Shaping a minibinder against a Sporosarcina SMI1/KNR4 family protein

The surface the binder covers on this SMI1/KNR4 family protein from Sporosarcina spans helices, strands and loops, mixing acidic side chains with hydrophobic and small polar residues. The binder is 87 residues long.

Target sequence: MKHTLKDSSFEFSETEVIYEVLNIGELEDGLFEIEFELTFSFGFLKYSHPFIWINEDIDTLVEQLKKMDEENEGTLSVLSPGVSFAYSKYPHDENVYEFTVFMDTGYINSYMGTESKFGITVVASFDDIERWILSFIK

Starting binder: SAARKQYIIAIVIGNAVYQLSKLIGKGPPEGLKERGREKLESEEFKDIVRKLVEIAAELLGLSEEEKEQLAEDIEESAKEYVENELQ

The two are predicted to dock like this:
């Protein structure tokens, strides 16, 4: 099942970030490996790449969501490399954020990192962002 | 469990070494090993280590002594990467 976070900055936006869990495997008691595909969609242009997390990456991310209520801007990080997040709260709407998901170009293409990365920014409510992230564990 | 802790620590160390490789990649293709030795001592890498250790410490409930040990383990693995994997 695909899980979509849509941009709501304007009514006809085709911008969205999507993930789909491809496989879940138990590594040992209480430790799971989660293979998922992350897609950036800009209408006609789409880019997808698979990533592998453990359940603790998700738990870390869920805990970091609490920062978004406490600070007007920041980053969310997980244990594993390759995917990261940034947020910036709208000045006049306490429940709306510019939320950016990054793919690390060096991680995708090579063994040598670069400062190059690319991301997709969506405007979304905290509730939509939280629901999107929590769909990893529902 | 001890095995779960070790898996998480291994992921954190791997991420830190990967972030070091980004710092090394900011230069010409020559002299990667020498630049790697320089970046091991850089404030940018020290900041990366501190941030990753803090995340791991919060998740695993690490003591201050365990945090220091993790930082040392990261630096040792990063040094091995520089000396063994770079030209």
């Amino acid at each position: 099942m695909k899980h979509t976070l849509k941009d709501s900055s304007f009514e006809f936006s085709e911008t969205e970030v999507i993930y789909e869990v491809l496989n879940i495997g138990e590594l040992e008691d209480g430790l799971f490996e989660i293979e998922f595909e992350l897609t950036f969609s800009f209408g006609f242009l789409k880019y997808s790449h698979p990533f592998i997390w453990i359940n603790e990456d998700i738990d870390t991310l869920v805990e970091q969501l609490k920062k978004m209520d406490e600070e007007n801007e920041g980053t969310l990080s997980v244990l594993s490399p390759g995917v990261s997040f940034a947020y910036s709260k709208y000045p006049h709407d306490e429940n709306v954020y510019e939320f950016t998901v990054f793919m690390d170009t060096g991680y995708i293409n090579s063994y040598m990192g670069t400062e190059s990365k690319f991301g997709i920014t969506v405007v979304a409510s905290f509730d939509d962002i939280e629901r999107w992230i929590l769909s990893f564990i529902k | 469990s001890a095995a779960r802790k070790q898996y998480i620590i291994a992921i954190v160390i791997g991420n830190a070494v990967y972030q070091l490789s980004k710092l090394i990649g900011k230069g010409p293709p020559e002299g990667l090993k020498e630049r790697g030795r320089e970046k091991l001592e850089s404030e940018e890498f020290k900041d990366i280590v501190r941030k990753l250790v803090e995340i791991a410490a919060e998740l695993l409930g690490l003591s201050e002594e365990e945090k220091e040990q993790l930082a040392e383990d990261i630096e040792e693995s990063a040094k091995e990467y520089v000396e063994n994997e770079l030209q």

Every structure and outcome here comes from computation, with no assay behind it. Each design is made from, and compared with, the best so far, called the template. Residues belong to the binder unless marked as the target's.

1. Q: How does the design with R4Y, I11V and L59T compare with the start? A: It is predicted to outperform it and becomes the template. The start has no reliable placement on the target. Now, in helix 1, Y4 rests on target L31 and E56, hydrogen bonding to the latter, and V11 meets target L79 and S80. In helix 3, T59 hydrogen bonds to target T60. No single mutation can be credited.

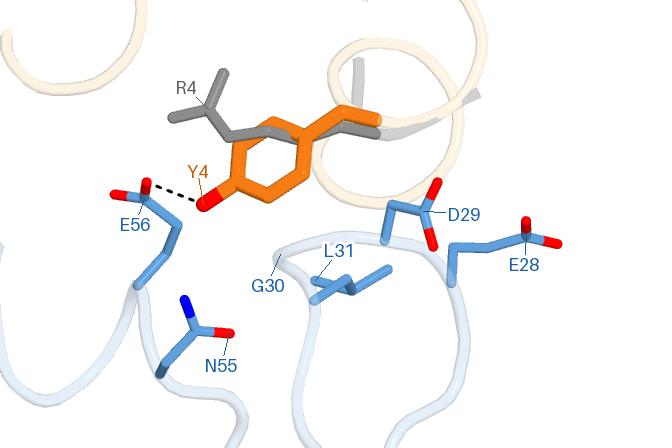
R4Y beside target L31, N55 and E56, with the old side chain gray, the new one orange and target residues blue. Dashes in these pictures mark polar contacts in a single prediction; only those that persist from model to model count as bonds in the text.

2. Q: What is the call on K22Y with L32F: keep, cut or indifferent? A: Cut; predicted binding worsens sharply. In the template, K22 forms a salt bridge with target D104, and L32 in helix 2 touches target M112. The variant has no dependable binding mode, perhaps through lost charge, added bulk or both.

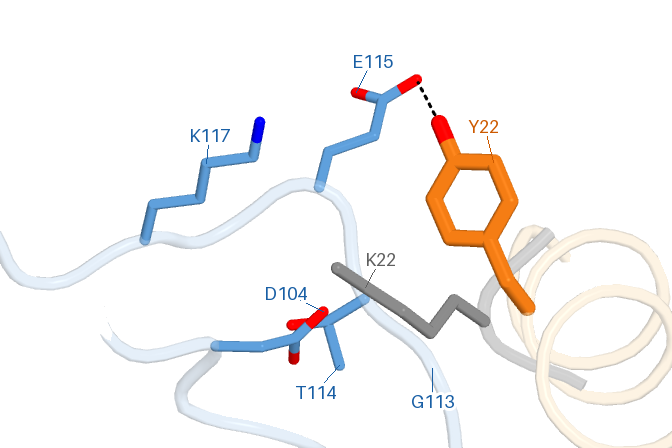
K22Y with target D104, G113 and T114.

3. Q: What is the expected effect of I8V with I55L? A: They are expected to enhance binding greatly, and both stay. Position 8 in helix 1 shifts from target E56 and L79 to target I54. Position 55 in helix 3, previously against only target S77, also reaches target T60, V78 and L79, suggesting that leucine's shape suits this partly hydrophobic patch. Y4 gains a hydrogen bond to target N55.

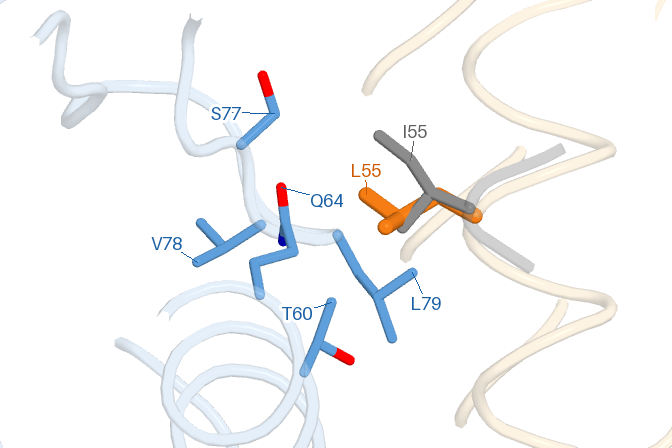
I55L with target T60, S77, V78 and L79.

4. Q: Is the modelled effect of A3R with I24T on affinity positive, negative or null? A: About null, so the template stands. A3 only grazes target E28, whereas R3 forms a salt bridge with it. T24 gives up the contact I24 makes with target M112. A gain and a loss may cancel.

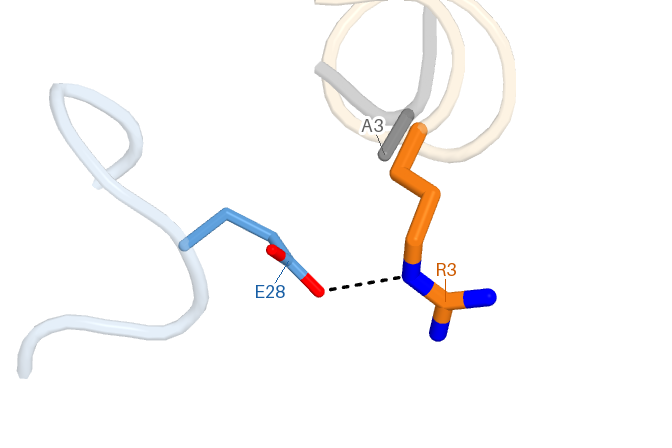
A3R beside target E28.

5. Q: Is Y4G with G14I better, worse or the same as the template? A: Far worse in predicted binding. Glycine forfeits Y4's packing on target G30, L31 and E56 and its hydrogen bonds to target N55 and E56, making only a backbone hydrogen bond to target E28. Position 14 has no stable target contact either way, so the missing tyrosine is the likelier cause, though it is not isolated.

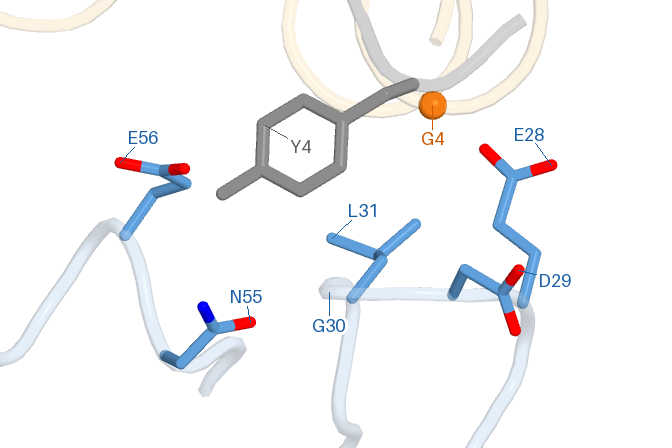
Y4G with target E28, L31, N55 and E56.

6. Q: How does K22M compare with the template? A: It is predicted to underperform. Methionine lies against target G113 and T114 but cannot replace lysine's salt bridge to target D104, suggesting that charge matters here. Y81 also loses its hydrogen bond to the backbone of target Y111.

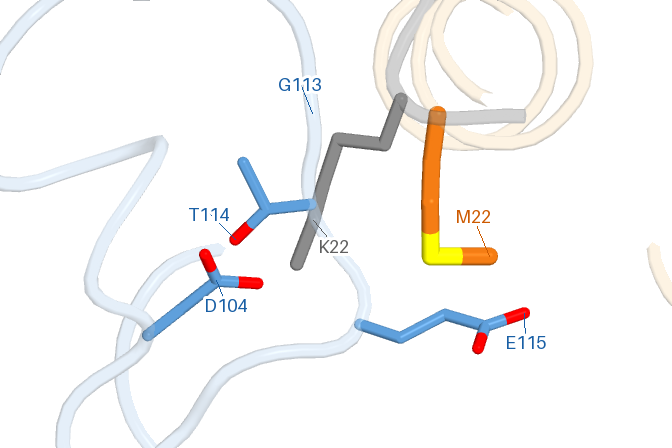
K22M with target D104, G113 and T114.

7. Q: Keep, cut or indifferent for V11I with L52P? A: Cut; modelled binding worsens. I11 touches the same target residues as V11: I54, L79 and S80. P52 loses leucine's faint contact with target V78 and L79, and nearby L55 and T59 each lose some packing. Proline may distort helix 3, though I11 could contribute.

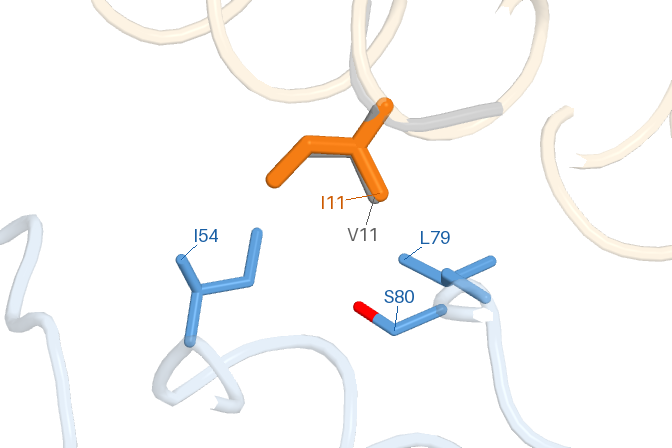
V11I with target I54, L79 and S80.

8. Q: What should we expect from A3R with I9D? A: They are expected to enhance binding, and both join the template. R3 turns alanine's glancing contact with target E28 into packing, this time without a salt bridge. Neither I9 nor D9 steadily touches the target. L55 gains target Q64, while T59 and Y81 lose contacts, so the interface does not clearly explain the improvement.

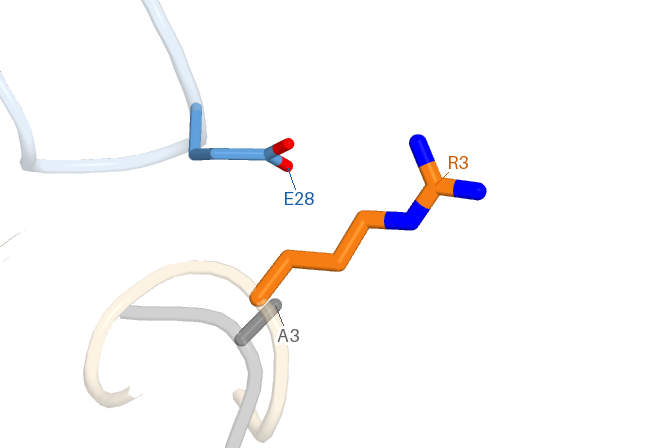
A3R next to target E28.

9. Q: Is the predicted effect of Y18W on affinity positive, negative or null? A: Negative. Y18, in helix 1, sits against target P81, D104, G106 and Y107, hydrogen bonding to target D104 and the target Y107 backbone. Tryptophan spreads onto target Y111, M112 and G113 and keeps the first bond, but loses the backbone one. Broader contact apparently does not compensate.

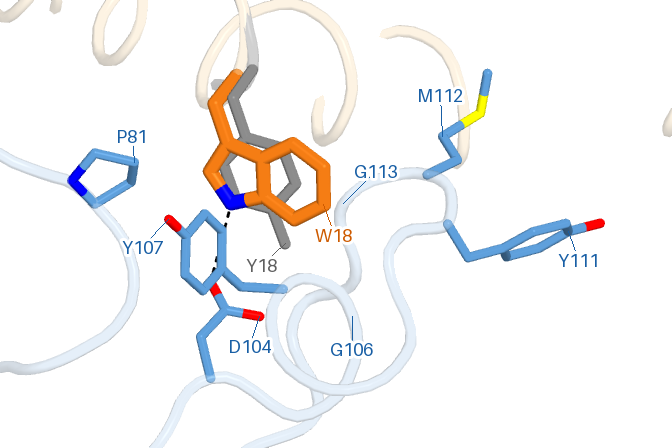
Y18W with target P81, D104, Y107 and M112.

10. Q: Is N15K with Y18R better, worse or the same? A: Far worse in the prediction, with no convincing docked arrangement. N15 hydrogen bonds to the backbone of target L79 and, like Y18, touches target P81. Long, positively charged side chains probably cannot reproduce this close fit, even on an acidic target.

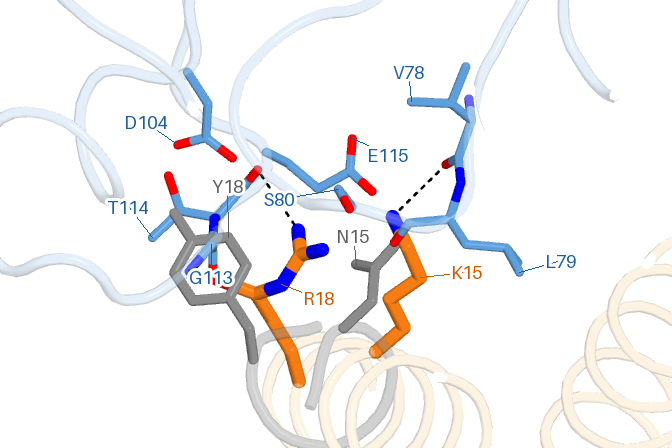
Y18R and N15K with target L79, S80 and D104.

11. Q: How does Y18F fare against the template? A: It is predicted to underperform. The ring still meets target P81, D104 and G106, but the hydrogen bonds to target D104 and Y107 vanish, and I24 leaves target M112. Since only the hydroxyl is removed, its bonds probably matter.

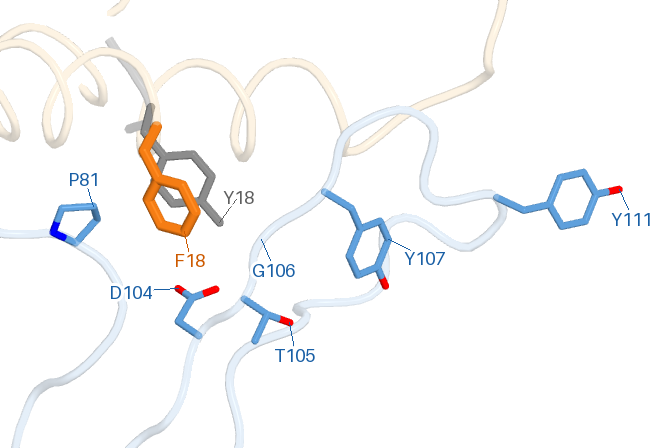
Y18F with target P81, D104, G106 and Y107.

12. Q: What is the call on Y18N with Y81M? A: Cut; computed binding worsens greatly. N18 merely brushes target P81, losing tyrosine's packing and hydrogen bonds. Position 81 in helix 4 loses only a marginal contact with target M112, so position 18 is the likelier cause.

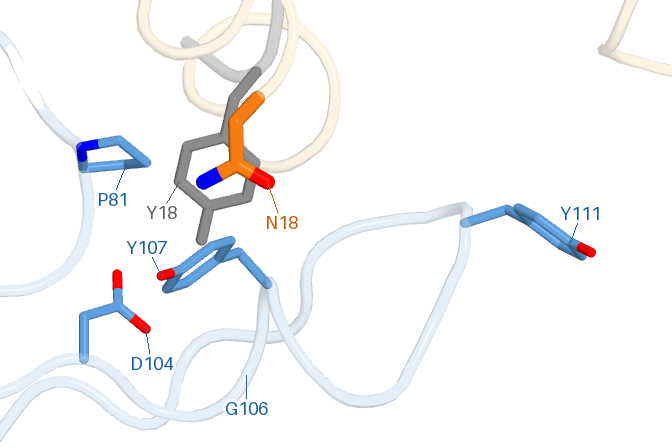
Y18N with target P81, D104 and Y107.

13. Q: What is the expected effect of A56K? A: It is expected to enhance binding and is carried forward. Lysine, like alanine, hardly reaches target L79, but E58 gains a hydrogen bond to target Q64. The benefit may be indirect, through a small adjustment of helix 3.

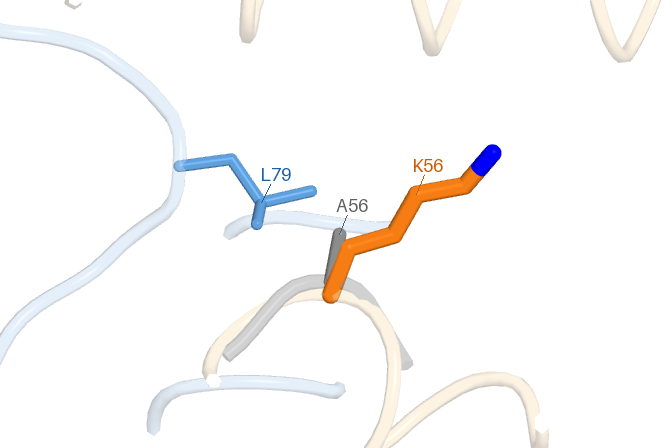
A56K near target L79.

14. Q: Is the modelled effect of V11I, K26E and L55K positive, negative or null? A: Strongly negative, and the binder's placement becomes uncertain. K26E replaces a salt bridge to target E115 with likely repulsion, while L55K puts a charge where leucine meets target V78 and L79. V11I adds bulk beside target I54. Any of these could contribute.

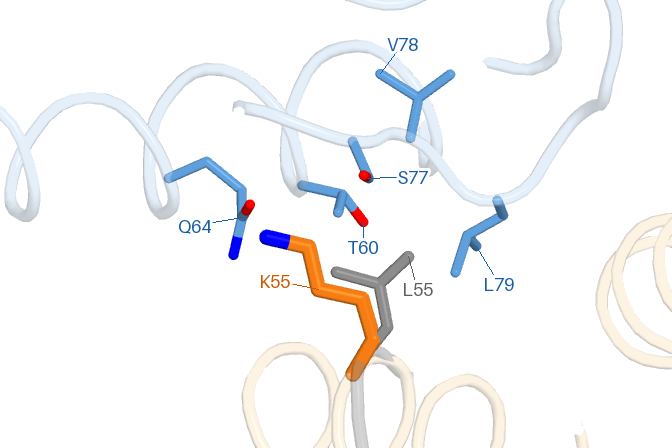
L55K, laid onto the template's pose, with target T60, Q64, V78 and L79.

15. Q: Is V8Y with L86N better, worse or the same? A: Far worse in predicted binding, with no trustworthy model of the complex. V8 fits against target I54, whereas L86 only skims target M112. Crowding by tyrosine at position 8 is a plausible cause.

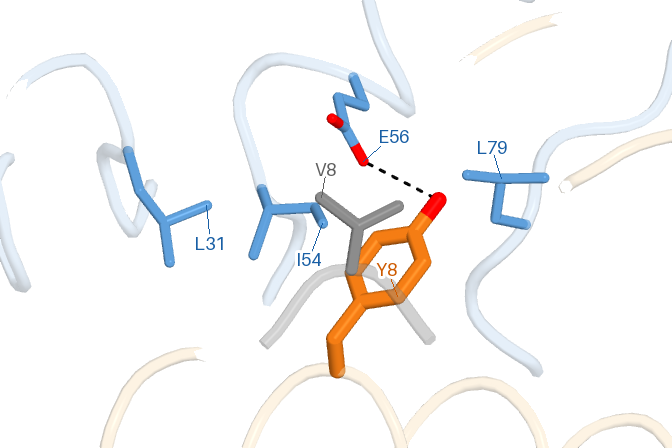
V8Y with target L31, I54, E56 and L79.

16. Q: How does L60W compare with the template? A: It is predicted to outperform it and takes its place. Tryptophan in helix 3 retains leucine's packing on target E56 and adds a hydrogen bond, plausibly from the indole NH to the carboxylate. V8 also gains target E56, and T59 moves from target D59 and T60 to target E63.

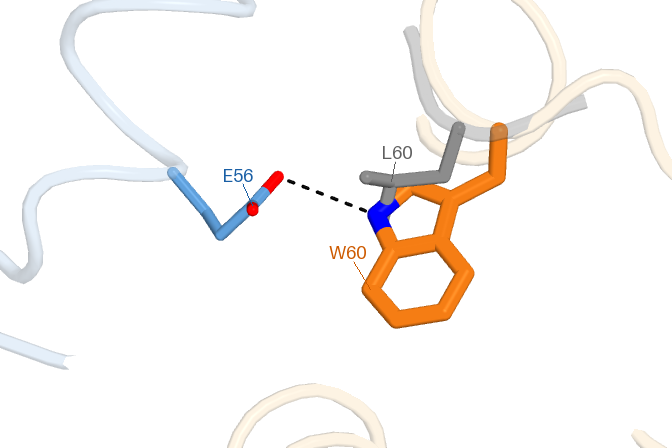
L60W beside target E56.

17. Q: Keep, cut or indifferent for Y4I with W60Y? A: Cut; predicted binding falls steeply. Of Y4's partners, I4 retains only target L31, losing the hydrogen bonds to target N55 and E56. Y60 packs and hydrogen bonds with target E56 as W60 does, which points toward position 4 without proving it.

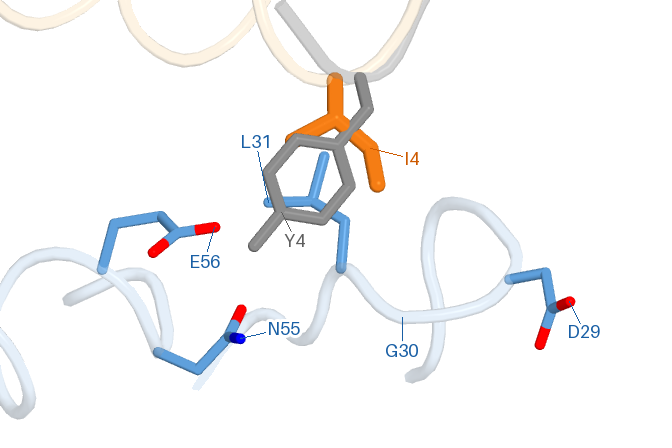
Y4I with target G30, L31, N55 and E56.

18. Q: What should we expect from V8I? A: It is expected to diminish binding greatly. Both side chains touch target E56, so the contacts do not explain the drop; the extra carbon may crowd a tight space. This lone reversal suggests that I8V contributed to the gain in design 3.

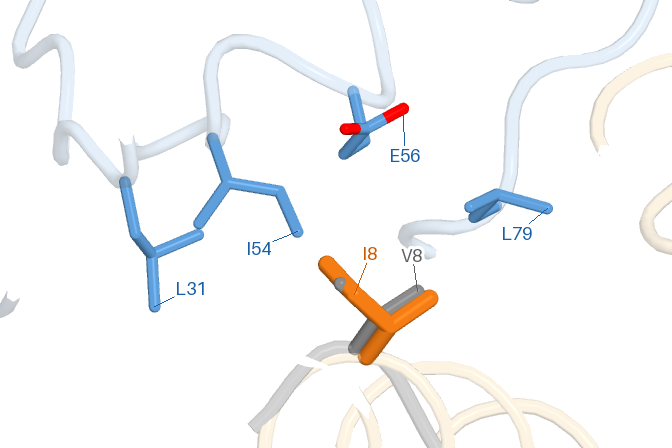
V8I with target L31, I54, E56 and L79.

The best overall is design 16, carrying A3R, R4Y, I8V, I9D, I11V, I55L, A56K, L59T and L60W. Its interface is confidently modelled, and it is predicted to bind far better than the start.

Final binder: SARYKQYVDAVVIGNAVYQLSKLIGKGPPEGLKERGREKLESEEFKDIVRKLVELKAETWGLSEEEKEQLAEDIEESAKEYVENELQ

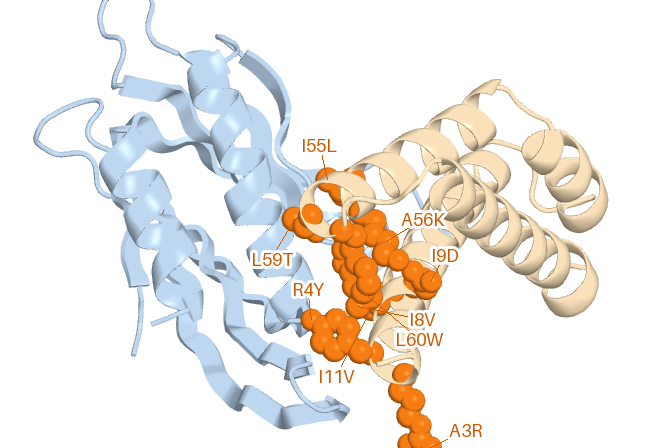
The final complex, with the target pale blue, the binder pale orange and side chains that differ from the start as orange spheres.

For this target, the predictions favor an interface led by helix 1, with tyrosines that both pack and hydrogen bond: Y4 at target L31, N55 and E56, and Y18 at target P81, D104 and Y107. Between them, they favor compact valines at 8 and 11, and N15 against the backbone of target L79. Lysines at 22 and 26 pair with target D104 and E115. On helix 3, they favor leucine at 55 against target V78 and L79, tryptophan at 60 against target E56, and lysine at 56. Single mutations argue against enlarging V8, replacing Y18 even with another aromatic, or removing the charge of K22. Combined mutations caution, less directly, against losing Y4 or N15, reversing the charge at 26, charging position 55 or putting proline in helix 3.